# Shaping a minibinder against a Roseateles H-type lectin domain protein

Target, an H-type lectin domain-containing protein from Roseateles (possibly just one domain of it): MKRMQRTAKAVSRRSSRAARAMLIGMLAMASLGSQTALAAAGDTGPVYLQSVGVLAVADGGHLAGNMEIEVRGGFTLPPGVVCDTRYITTLQATDADLRMFTLLTAAHLKGKSVRLRITDDPARRAFIGRCSLMWVGVDP

Starting binder, 93 residues: MRESPIVVLVRFPGPVSREALRALRRVAELVRAAGDPNLSLRIEIDPDKLGEIPDDLPPDVTLVPNRSIREFGRANAERFGASSFLHVRREDA

Predicted starting complex, target first:
């Protein structure tokens, strides 16, 4: 009559090893998927501005307060960055203190070249197909 | 010696908004901070929108009513997707 066998410890041990191996494999696959993220950033080198502007109200796919610059003659995309090569559009919230707007306006008024760090990160996107500013430097 | 005046011209064809006014005030601060007696700021605006401009703008800002500003704004919105631009020109150069 009756002999109950408990193999739960042995099964649990084997399951833990298999689960760890599968988890490591899943983490590797998830890591590879994360490595294909679409965001990139880079520097344009020295450029001159054609225009600097701020949008008063939402219009044409822009948000109110969007800052837009047009690069005279366009710019060369930095490695890995994919966006339009003439216009760079930046959310008001990204330049809430108008620091980049001020530097760009000052450079434009004086005819000085600027250096721009731009990104195609969707989280920073202000207008479809355009990069957004991360950094502005004014040349002497 | 008298140099040709430099007019910072802001054309303001769009509605008056908080964002546009903040940008305009920053331009006024920049012109004042330059300290250049030959540099002045002029703002071209639709006459119908003059009452929407706050009274607290710096006294050296010149508002210029321009009845054609809507036509300018429409043309620029089609080209640039923006309703306000800073435009530097040198008058009497």
């Amino acid at each position: 009559m009756k002999r109950m066998q408990r193999t739960a410890k042995a099964v649990s041990r084997r399951s833990s090893r298999a689960a760890r191996a599968m988890l490591i494999g899943m983490l590797a696959m998830a890591s590879l998927g994360s490595q294909t993220a679409l965001a990139a950033a880079g520097d344009t080198g020295p450029v001159y501005l054609q225009s600097v502007g701020v949008l008063a109200v939402a219009d044409g796919g822009h948000l109110a307060g969007n800052m837009e610059i047009e690069v005279r003659g366009g710019f060369t995309l930095p490695p890995g960055v994919v966006c339009d090569t003439r216009y760079i559009t930046t959310l008001q919230a990204t330049d809430a203190d108008l620091r980049m707007f001020t530097l760009l306006t000052a450079a434009h008024l004086k005819g000085k070249s600027v250096r721009l760090r731009i990104t195609d990160d969707p989280a920073r996107r202000a207008f479809i197909g355009r990069c957004s500013l991360m950094w502005v430097g004014v040349d002497p | 010696m008298r140099e040709s005046p430099i007019v910072v011209l802001v054309r303001f064809p769009g509605p008056v908004s908080r964002e546009a006014l903040r940008a305009l005030r920053r331009v006024a601060e920049l012109v004042r901070a330059a300290g250049d007696p030959n540099l002045s700021l002029r703002i071209e605006i639709d006459p119908d929108k003059l009452g929407e401009i706050p009274d607290d703008l710096p006294p050296d800002v010149t508002l210029v009513p321009n009845r054609s500003i809507r036509e300018f704004g429409r043309a620029n919105a089609e080209r640039f997707g923006a309703s306000s631009f800073l435009h530097v020109r040198r008058e009497d150069a």

The site on the target has a helical face running from F101 to K110, a strand from Q50 to L55, and neighboring loops and strands carrying D59, H62, E68 and Y87. The binder lays helix 1 along the helical face and strand 4 beside that strand, with the end of helix 3 near Y87.

All structures and effects here come from computer prediction, and none has been confirmed by experiment. Each round edits the best design so far, which I call the template, and is compared with it.

## Helix 1 and the target's helical face

Round 1 is A34L, in binder helix 1, where the alanine makes no steady contact with the target. If A34L is introduced, the predicted verdict for binding is improvement. The leucine packs against target L109 and K110, and binder D36 gains a salt bridge to K110. The longer nonpolar side chain probably covers surface that alanine cannot reach. A34L goes into the template.

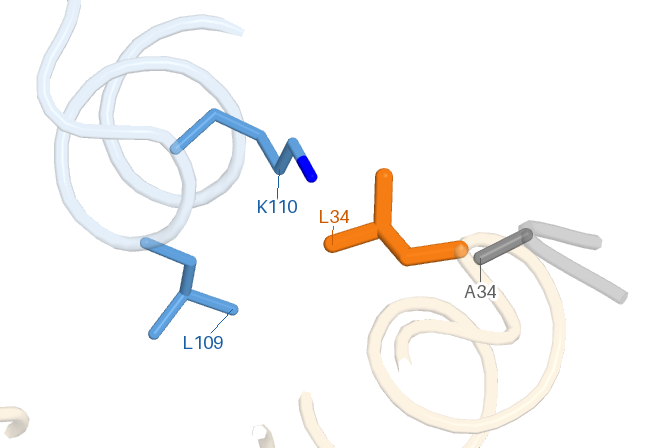
A34L beside target L109 and K110, with the old side chain in gray, the new one in orange and target residues in blue. These views use one predicted model apiece and draw its polar contacts as dashes; the discussion ignores those that don't recur across predictions.

Round 2 tries L30H, one turn back along the helix, where the leucine rests on target T105 and A106. Binding-wise, the L30H variant is predicted to be severely impaired. No reliable bound arrangement emerges, so there are no new contacts to inspect. A rigid, polar ring is probably a poor match for this patch of small side chains.

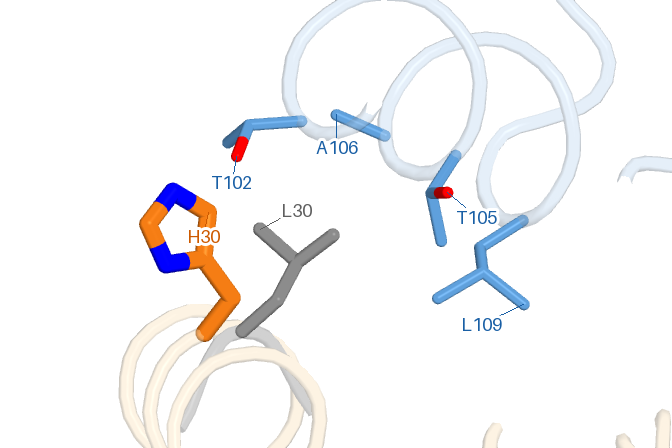
L30H overlaid on the template's pose, with target T102, T105, A106 and L109.

Round 3 replaces the same leucine, still on target T105 and A106, through L30R. With L30R, the computed affinity of the binder for the target falls sharply. Again the complex is too uncertain to read. Threonine and alanine cannot neutralize a buried charge, and both substitutions suggest that this spot prefers a nonpolar side chain. L30 stays.

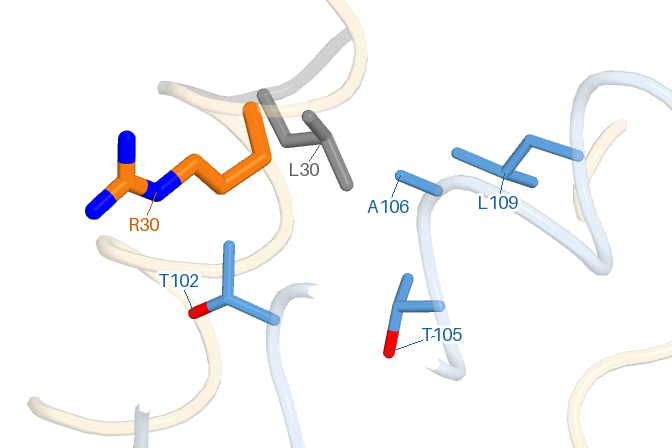
L30R overlaid on the template's pose, with target T102, T105, A106 and L109.

## The loops and the patch around target V54

Round 4 combines R22A and S84M. Binder R22, in helix 1, hydrogen bonds to the backbone of target A96 and packs on L98. Binder S84, in a loop, pairs backbones with target A56 and both hydrogen bonds to and packs against D59. The variant's predicted affinity is far lower than the template's, and it has no dependable pose. Alanine may lose the reach to L98, and methionine has no hydroxyl for D59, but the blame cannot be divided. Neither edit is kept.

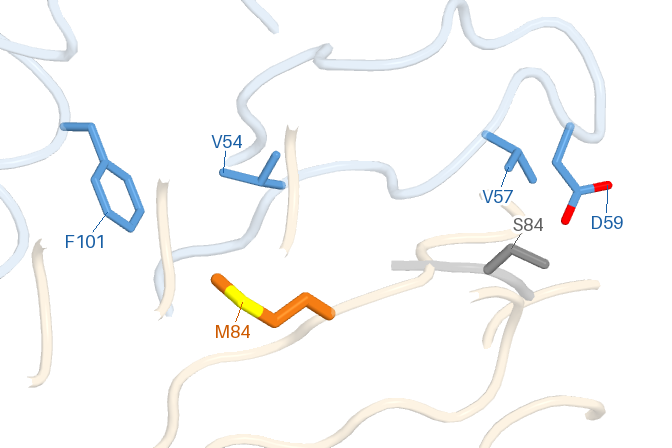
S84M overlaid on the template's pose, with target V54, V57, D59 and F101.

Round 5 is A23L, where the helix 1 alanine sits against target V54 and F101. The effect of A23L on predicted binding is negative. The leucine also reaches target L98, and binder F85 picks up E68, but binder S17 loses its hold on target A56 and binder E19 leaves G65. My inference is that leucine's bulk nudges the start of the helix away. The edit is dropped.

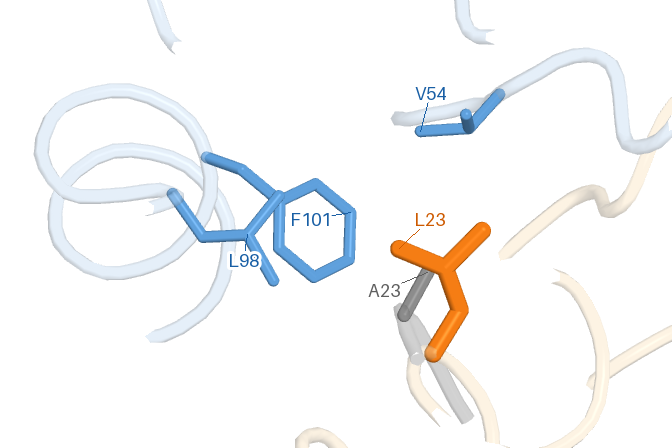
A23L among target V54, L98 and F101.

## The rim at target H108, L109 and K110

Round 6 brings R90S, in binder strand 4, where the arginine lies on target H108 and L109 and hydrogen bonds to the L109 backbone. The modelled hold on the target becomes much looser, and no trustworthy complex is found. Serine is presumably too short to provide either the packing or the hydrogen bond.

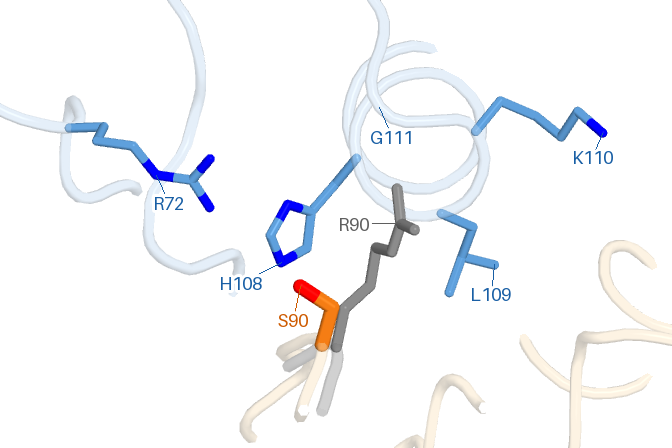
R90S with target R72, H108, L109, K110 and G111.

Round 7 tests D36E, in the loop after helix 1, where the aspartate forms the salt bridge to target K110. If D36E is introduced, the expected verdict is a large impairment of binding. The binder no longer docks with any certainty. Since the charge is preserved, the salt bridge alone does not explain this; aspartate's shorter reach or its influence on loop shape may matter.

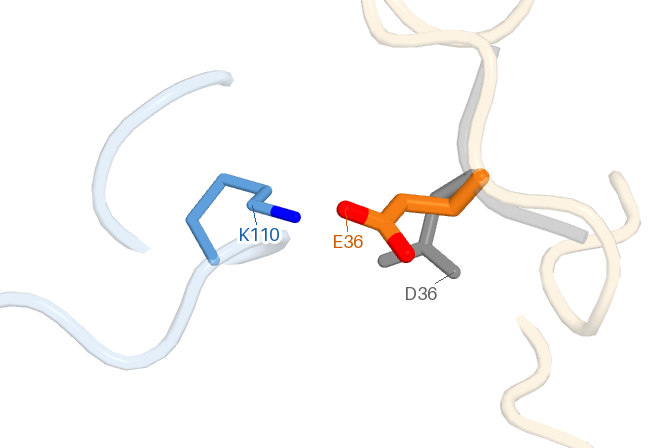
D36E overlaid on the template's pose, with target K110.

Round 8 is R90F, again replacing the arginine that covers target H108 and L109 and bonds to the backbone there. Binding-wise, the variant is computed to be heavily impaired, with no convincing pose. Phenylalanine offers bulk but no hydrogen bond donor. Alongside the serine result, this suggests the rim suits a long, flexible side chain with a polar tip.

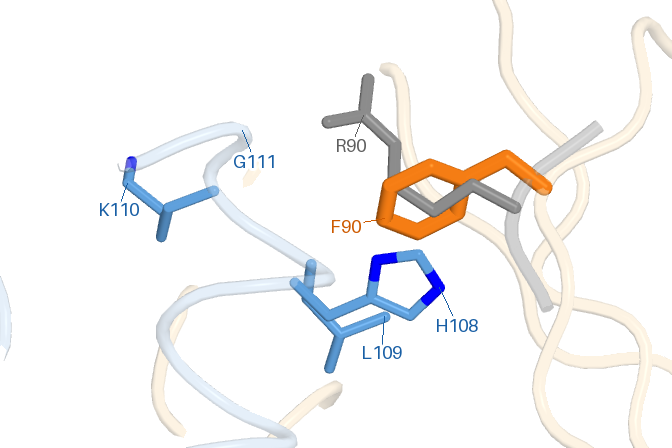
R90F with target H108, L109, K110 and G111.

Round 9 tries D36L on the aspartate paired with target K110. With D36L, predicted affinity drops steeply, and the binder's placement is unresolved. Leucine resembles aspartate in shape but lacks its charge, whereas glutamate keeps the charge and changes the length, so the position seems to need both properties. The template retains D36 and R90.

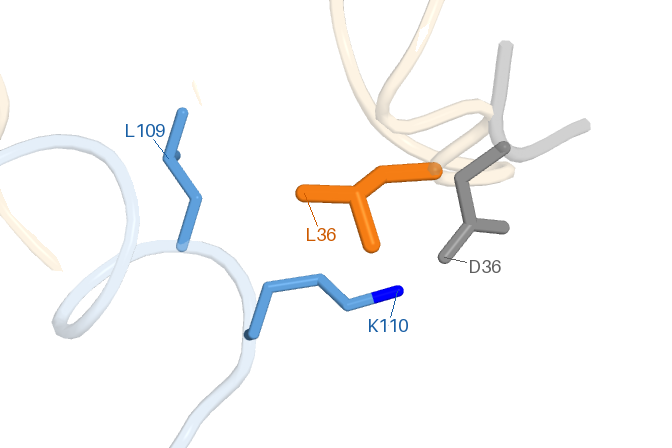
D36L with target L109 and K110.

## The target's strands and nearby loops

Round 10 is A23V, at the alanine facing target V54 and F101. This variant's modelled affinity is higher than the template's. Valine adds contact with target L98, binder F80 reaches E68, and binder F85 reaches H62 and E68. Binder S17 stops packing on target A56 but keeps its hydrogen bond, and binder H87 slips off S51. Valine seems to fill the space with less disturbance than leucine, and it is carried forward.

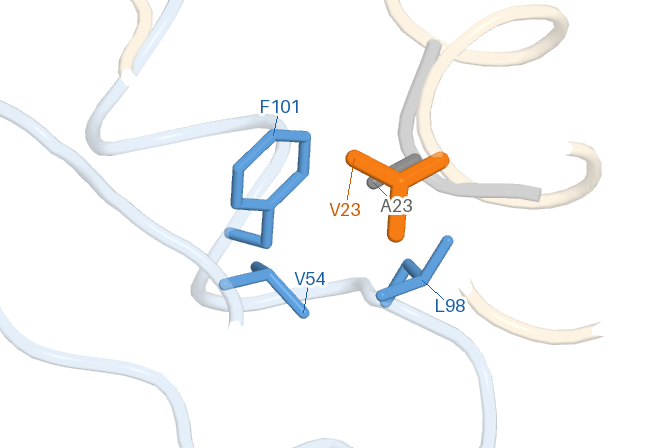
A23V among target V54, L98 and F101.

Round 11 pairs F80R with H87N. Binder F80, in helix 3, packs on target E68, E70 and Y87, while its backbone hydrogen bonds to H62 and R130. Binder H87, in strand 4, only grazes target S51, V52 and G53. The pair's effect on predicted binding is positive. R80 keeps the backbone bonds and the packing on E68 and Y87, and adds salt bridges to E68 and E70 and hydrogen bonds to S51 and the E68 backbone. Binder N87 also bonds to S51. A cation plausibly suits this acidic patch, though the two edits share the credit. Both join the template.

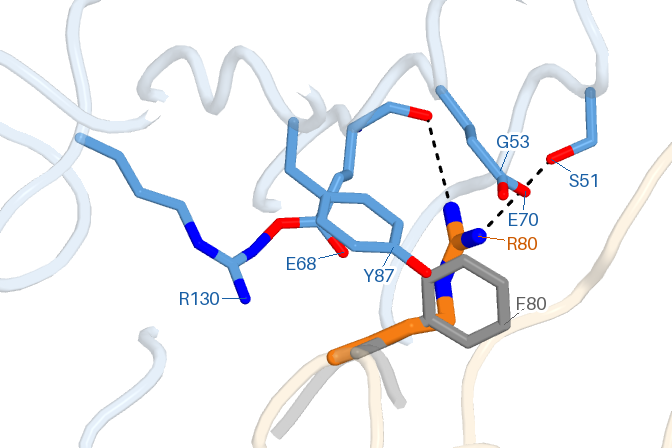
F80R with target S51, G53, E68, E70, Y87 and R130.

Round 12 is F12P, in binder strand 1, where the phenylalanine touches target A56. The computed grip on the target is much looser. Proline makes no steady contact. Binder S84 gains a hydrogen bond to target D59, but binder P15, R26 and N87 lose contacts with target V57, F101 and S51, respectively. Proline lacks a backbone NH and may distort the strand, which would explain such scattered losses. F12 stays.

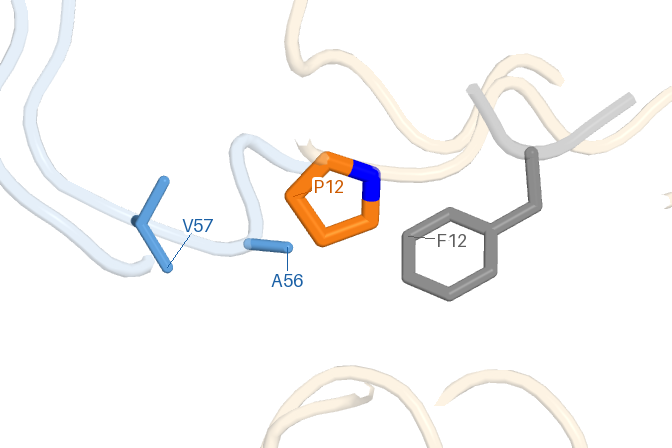
F12P with target A56 and V57, the old binder overlaid on the new pose.

Round 13 combines R80D and R90E. Binder R80 forms salt bridges with target E68 and E70, while binder R90 lies on H108 and L109. If both edits are introduced, the predicted verdict is severe impairment. No credible pose remains. Aspartate would face like charges, and glutamate cannot donate arginine's hydrogen bond to the L109 backbone, so either could contribute. Both are discarded.

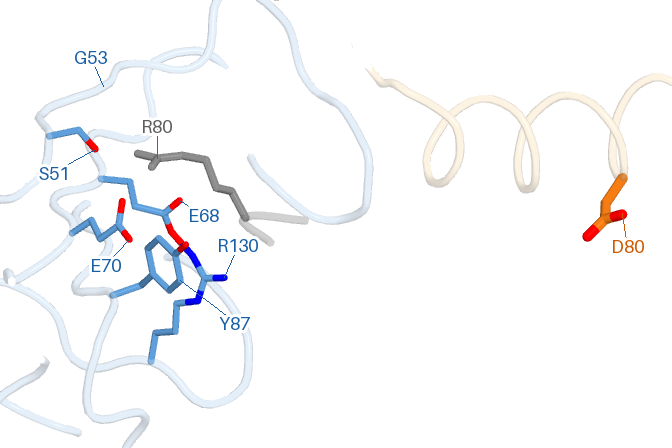
R80D overlaid on the template's pose, with target S51, G53, E68, E70, Y87 and R130.

Round 14 makes F12I, F85I and R90E. Binder F12 touches target A56, F85 in strand 4 spans V54, L55, H62 and E68, and R90 covers H108 and L109. Binding-wise, this variant is predicted to be impaired. I12 and E90 have no steady partners, and I85 merely brushes target G53 and V54. Binder R79 also comes close to the like-charged target R86. Lost packing probably matters, though no single edit is isolated. A pose survives here, so losing R90 does not always abolish docking. The template is unchanged.

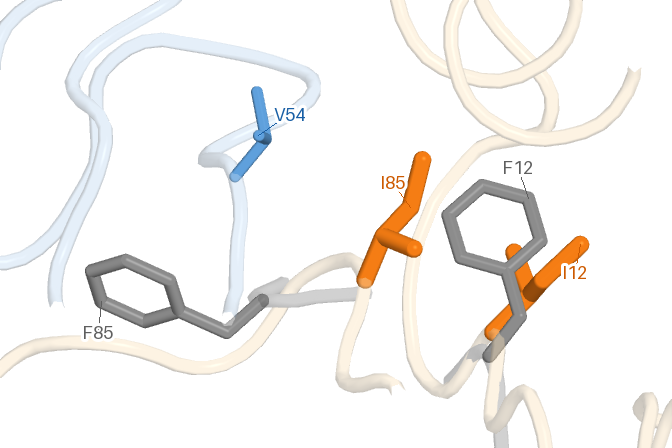
F85I and F12I with target V54, the old binder overlaid on the new pose.

## Both flanks of the interface

Round 15 introduces E19I, R22L and R89L. In helix 1, binder E19 touches target G65, and R22 packs on L98 and bonds to the A96 backbone. Binder R89, in strand 4, skims target Q50, S51 and H108. With these edits, expected affinity rises. I19 covers target A64 and G65, L22 keeps L98, and L89 settles on S51. Binder V23 loses target L98, and binder N87 its bond to S51. Nonpolar side chains are probably easier to bury here than charged ones, and the A96 bond appears dispensable. All three are kept, with credit going to the set.

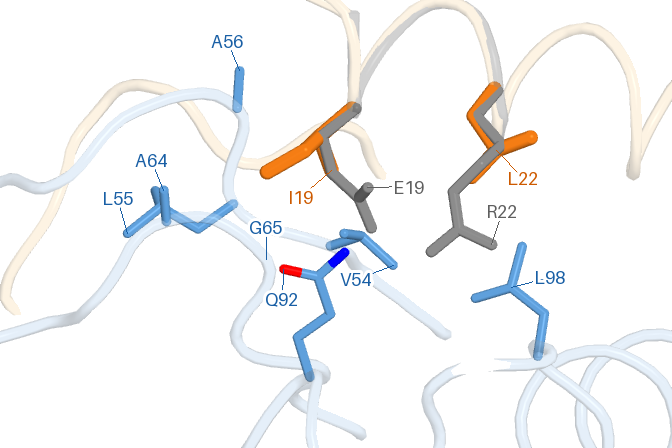
E19I and R22L with target V54, L55, A56, A64, G65, Q92 and L98.

Round 16 is S84R, at the loop serine whose backbone pairs with target A56. The variant's computed affinity is lower than the template's. That pairing gives way to a backbone hydrogen bond to target D59, with no salt bridge, and binder F85 gains contact with G53. A long side chain may shift the loop, which would also fit the earlier variant containing methionine here. S84 stays.

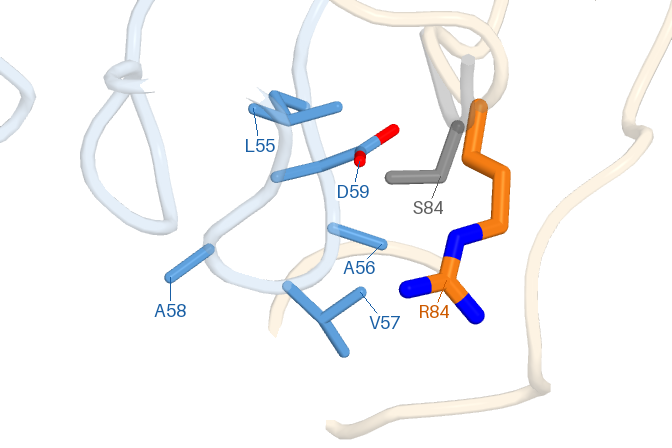
S84R with target L55, A56, V57, A58 and D59.

Round 17 combines V8F, V23I and A82I. Binder V8, in strand 1, touches target L109, V23 sits on V54 and F101, and loop residue A82 nestles against L55, D59 and H62. Their joint effect on predicted binding is strongly negative. The larger residues keep their partners, and I23 adds target L98. However, binder L22 loses L98, and R80 loses hydrogen bonds to target H62 and the E68 backbone. Overpacking is a reasonable guess, without a clear culprit. None is kept.

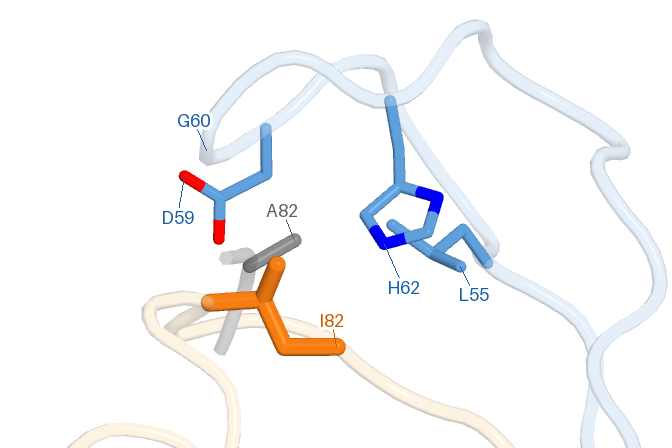
A82I with target L55, D59, G60 and H62.

Round 18 makes I19E, L30R and F85Y. Binder I19 covers target A64 and G65, L30 rests on T102, T105 and A106, and F85 spans V54, L55, H62 and E68. The predicted hold on the target is far looser, with no dependable complex. L30R had a similar effect alone and could account for this, so little can be said about the other two edits. The set is dropped.

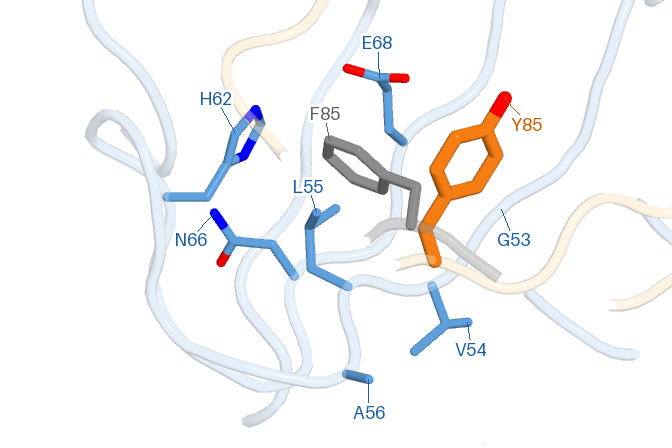
F85Y with target G53, V54, L55, A56, H62, N66 and E68.

Round 19 is R80L. The arginine packs on target E68 and Y87, forms a salt bridge with E68 and hydrogen bonds to its backbone. If R80L is introduced, the modelled verdict for binding is impairment. Leucine preserves the packing and the bonds from its own backbone to target H62 and R130, but loses both polar links to E68. New contacts from binder I19 to target Q92 and from F85 to G53 do not compensate. This suggests that arginine's charged tip matters, and R80 stays.

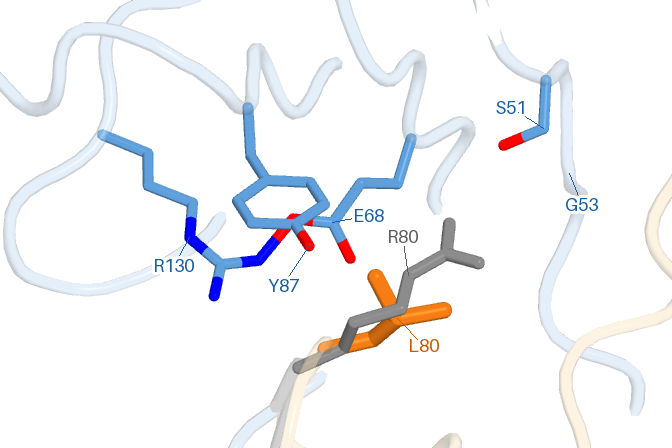
R80L with target S51, G53, E68, Y87 and R130.

## What this target wants from a binder

The best design overall comes from round 15 and carries E19I, R22L, A23V, A34L, F80R, H87N and R89L. It is predicted to bind far better than the starting binder, with a confidently modelled interface.

Final sequence: MRESPIVVLVRFPGPVSRIALLVLRRVAELVRALGDPNLSLRIEIDPDKLGEIPDDLPPDVTLVPNRSIREFGRANAERRGASSFLNVLREDA

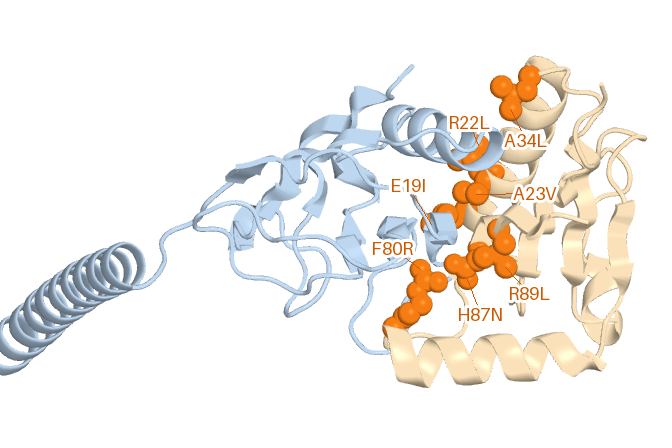
The whole final complex, with the target in pale blue, the binder in pale orange and side chains that differ from the start as orange spheres.

The predictions favor a fitted, largely nonpolar face on binder helix 1: valine at 23 against target V54 and F101, leucine at 30 on T102, T105 and A106, and leucine at 34 on L109 and K110. Binder I19, L22 and L89 are favored as a group.

Binder S84, L86 and V88 pair backbones with target A56, V54 and V52, while the ring of binder F85 covers the adjacent surface. Around this core, the predictions favor specific charged residues on the binder: arginine at 80 for target E68, aspartate at 36 for K110, and arginine at 90 over H108 and L109.

They argue against histidine or arginine at binder position 30, leucine at 23, proline at 12 and arginine at 84, as well as enlarging several snug residues at once. Even a conservative swap at D36 is disfavored. Extra bulk looks useful where there is room for it, and costly where it displaces neighboring contacts.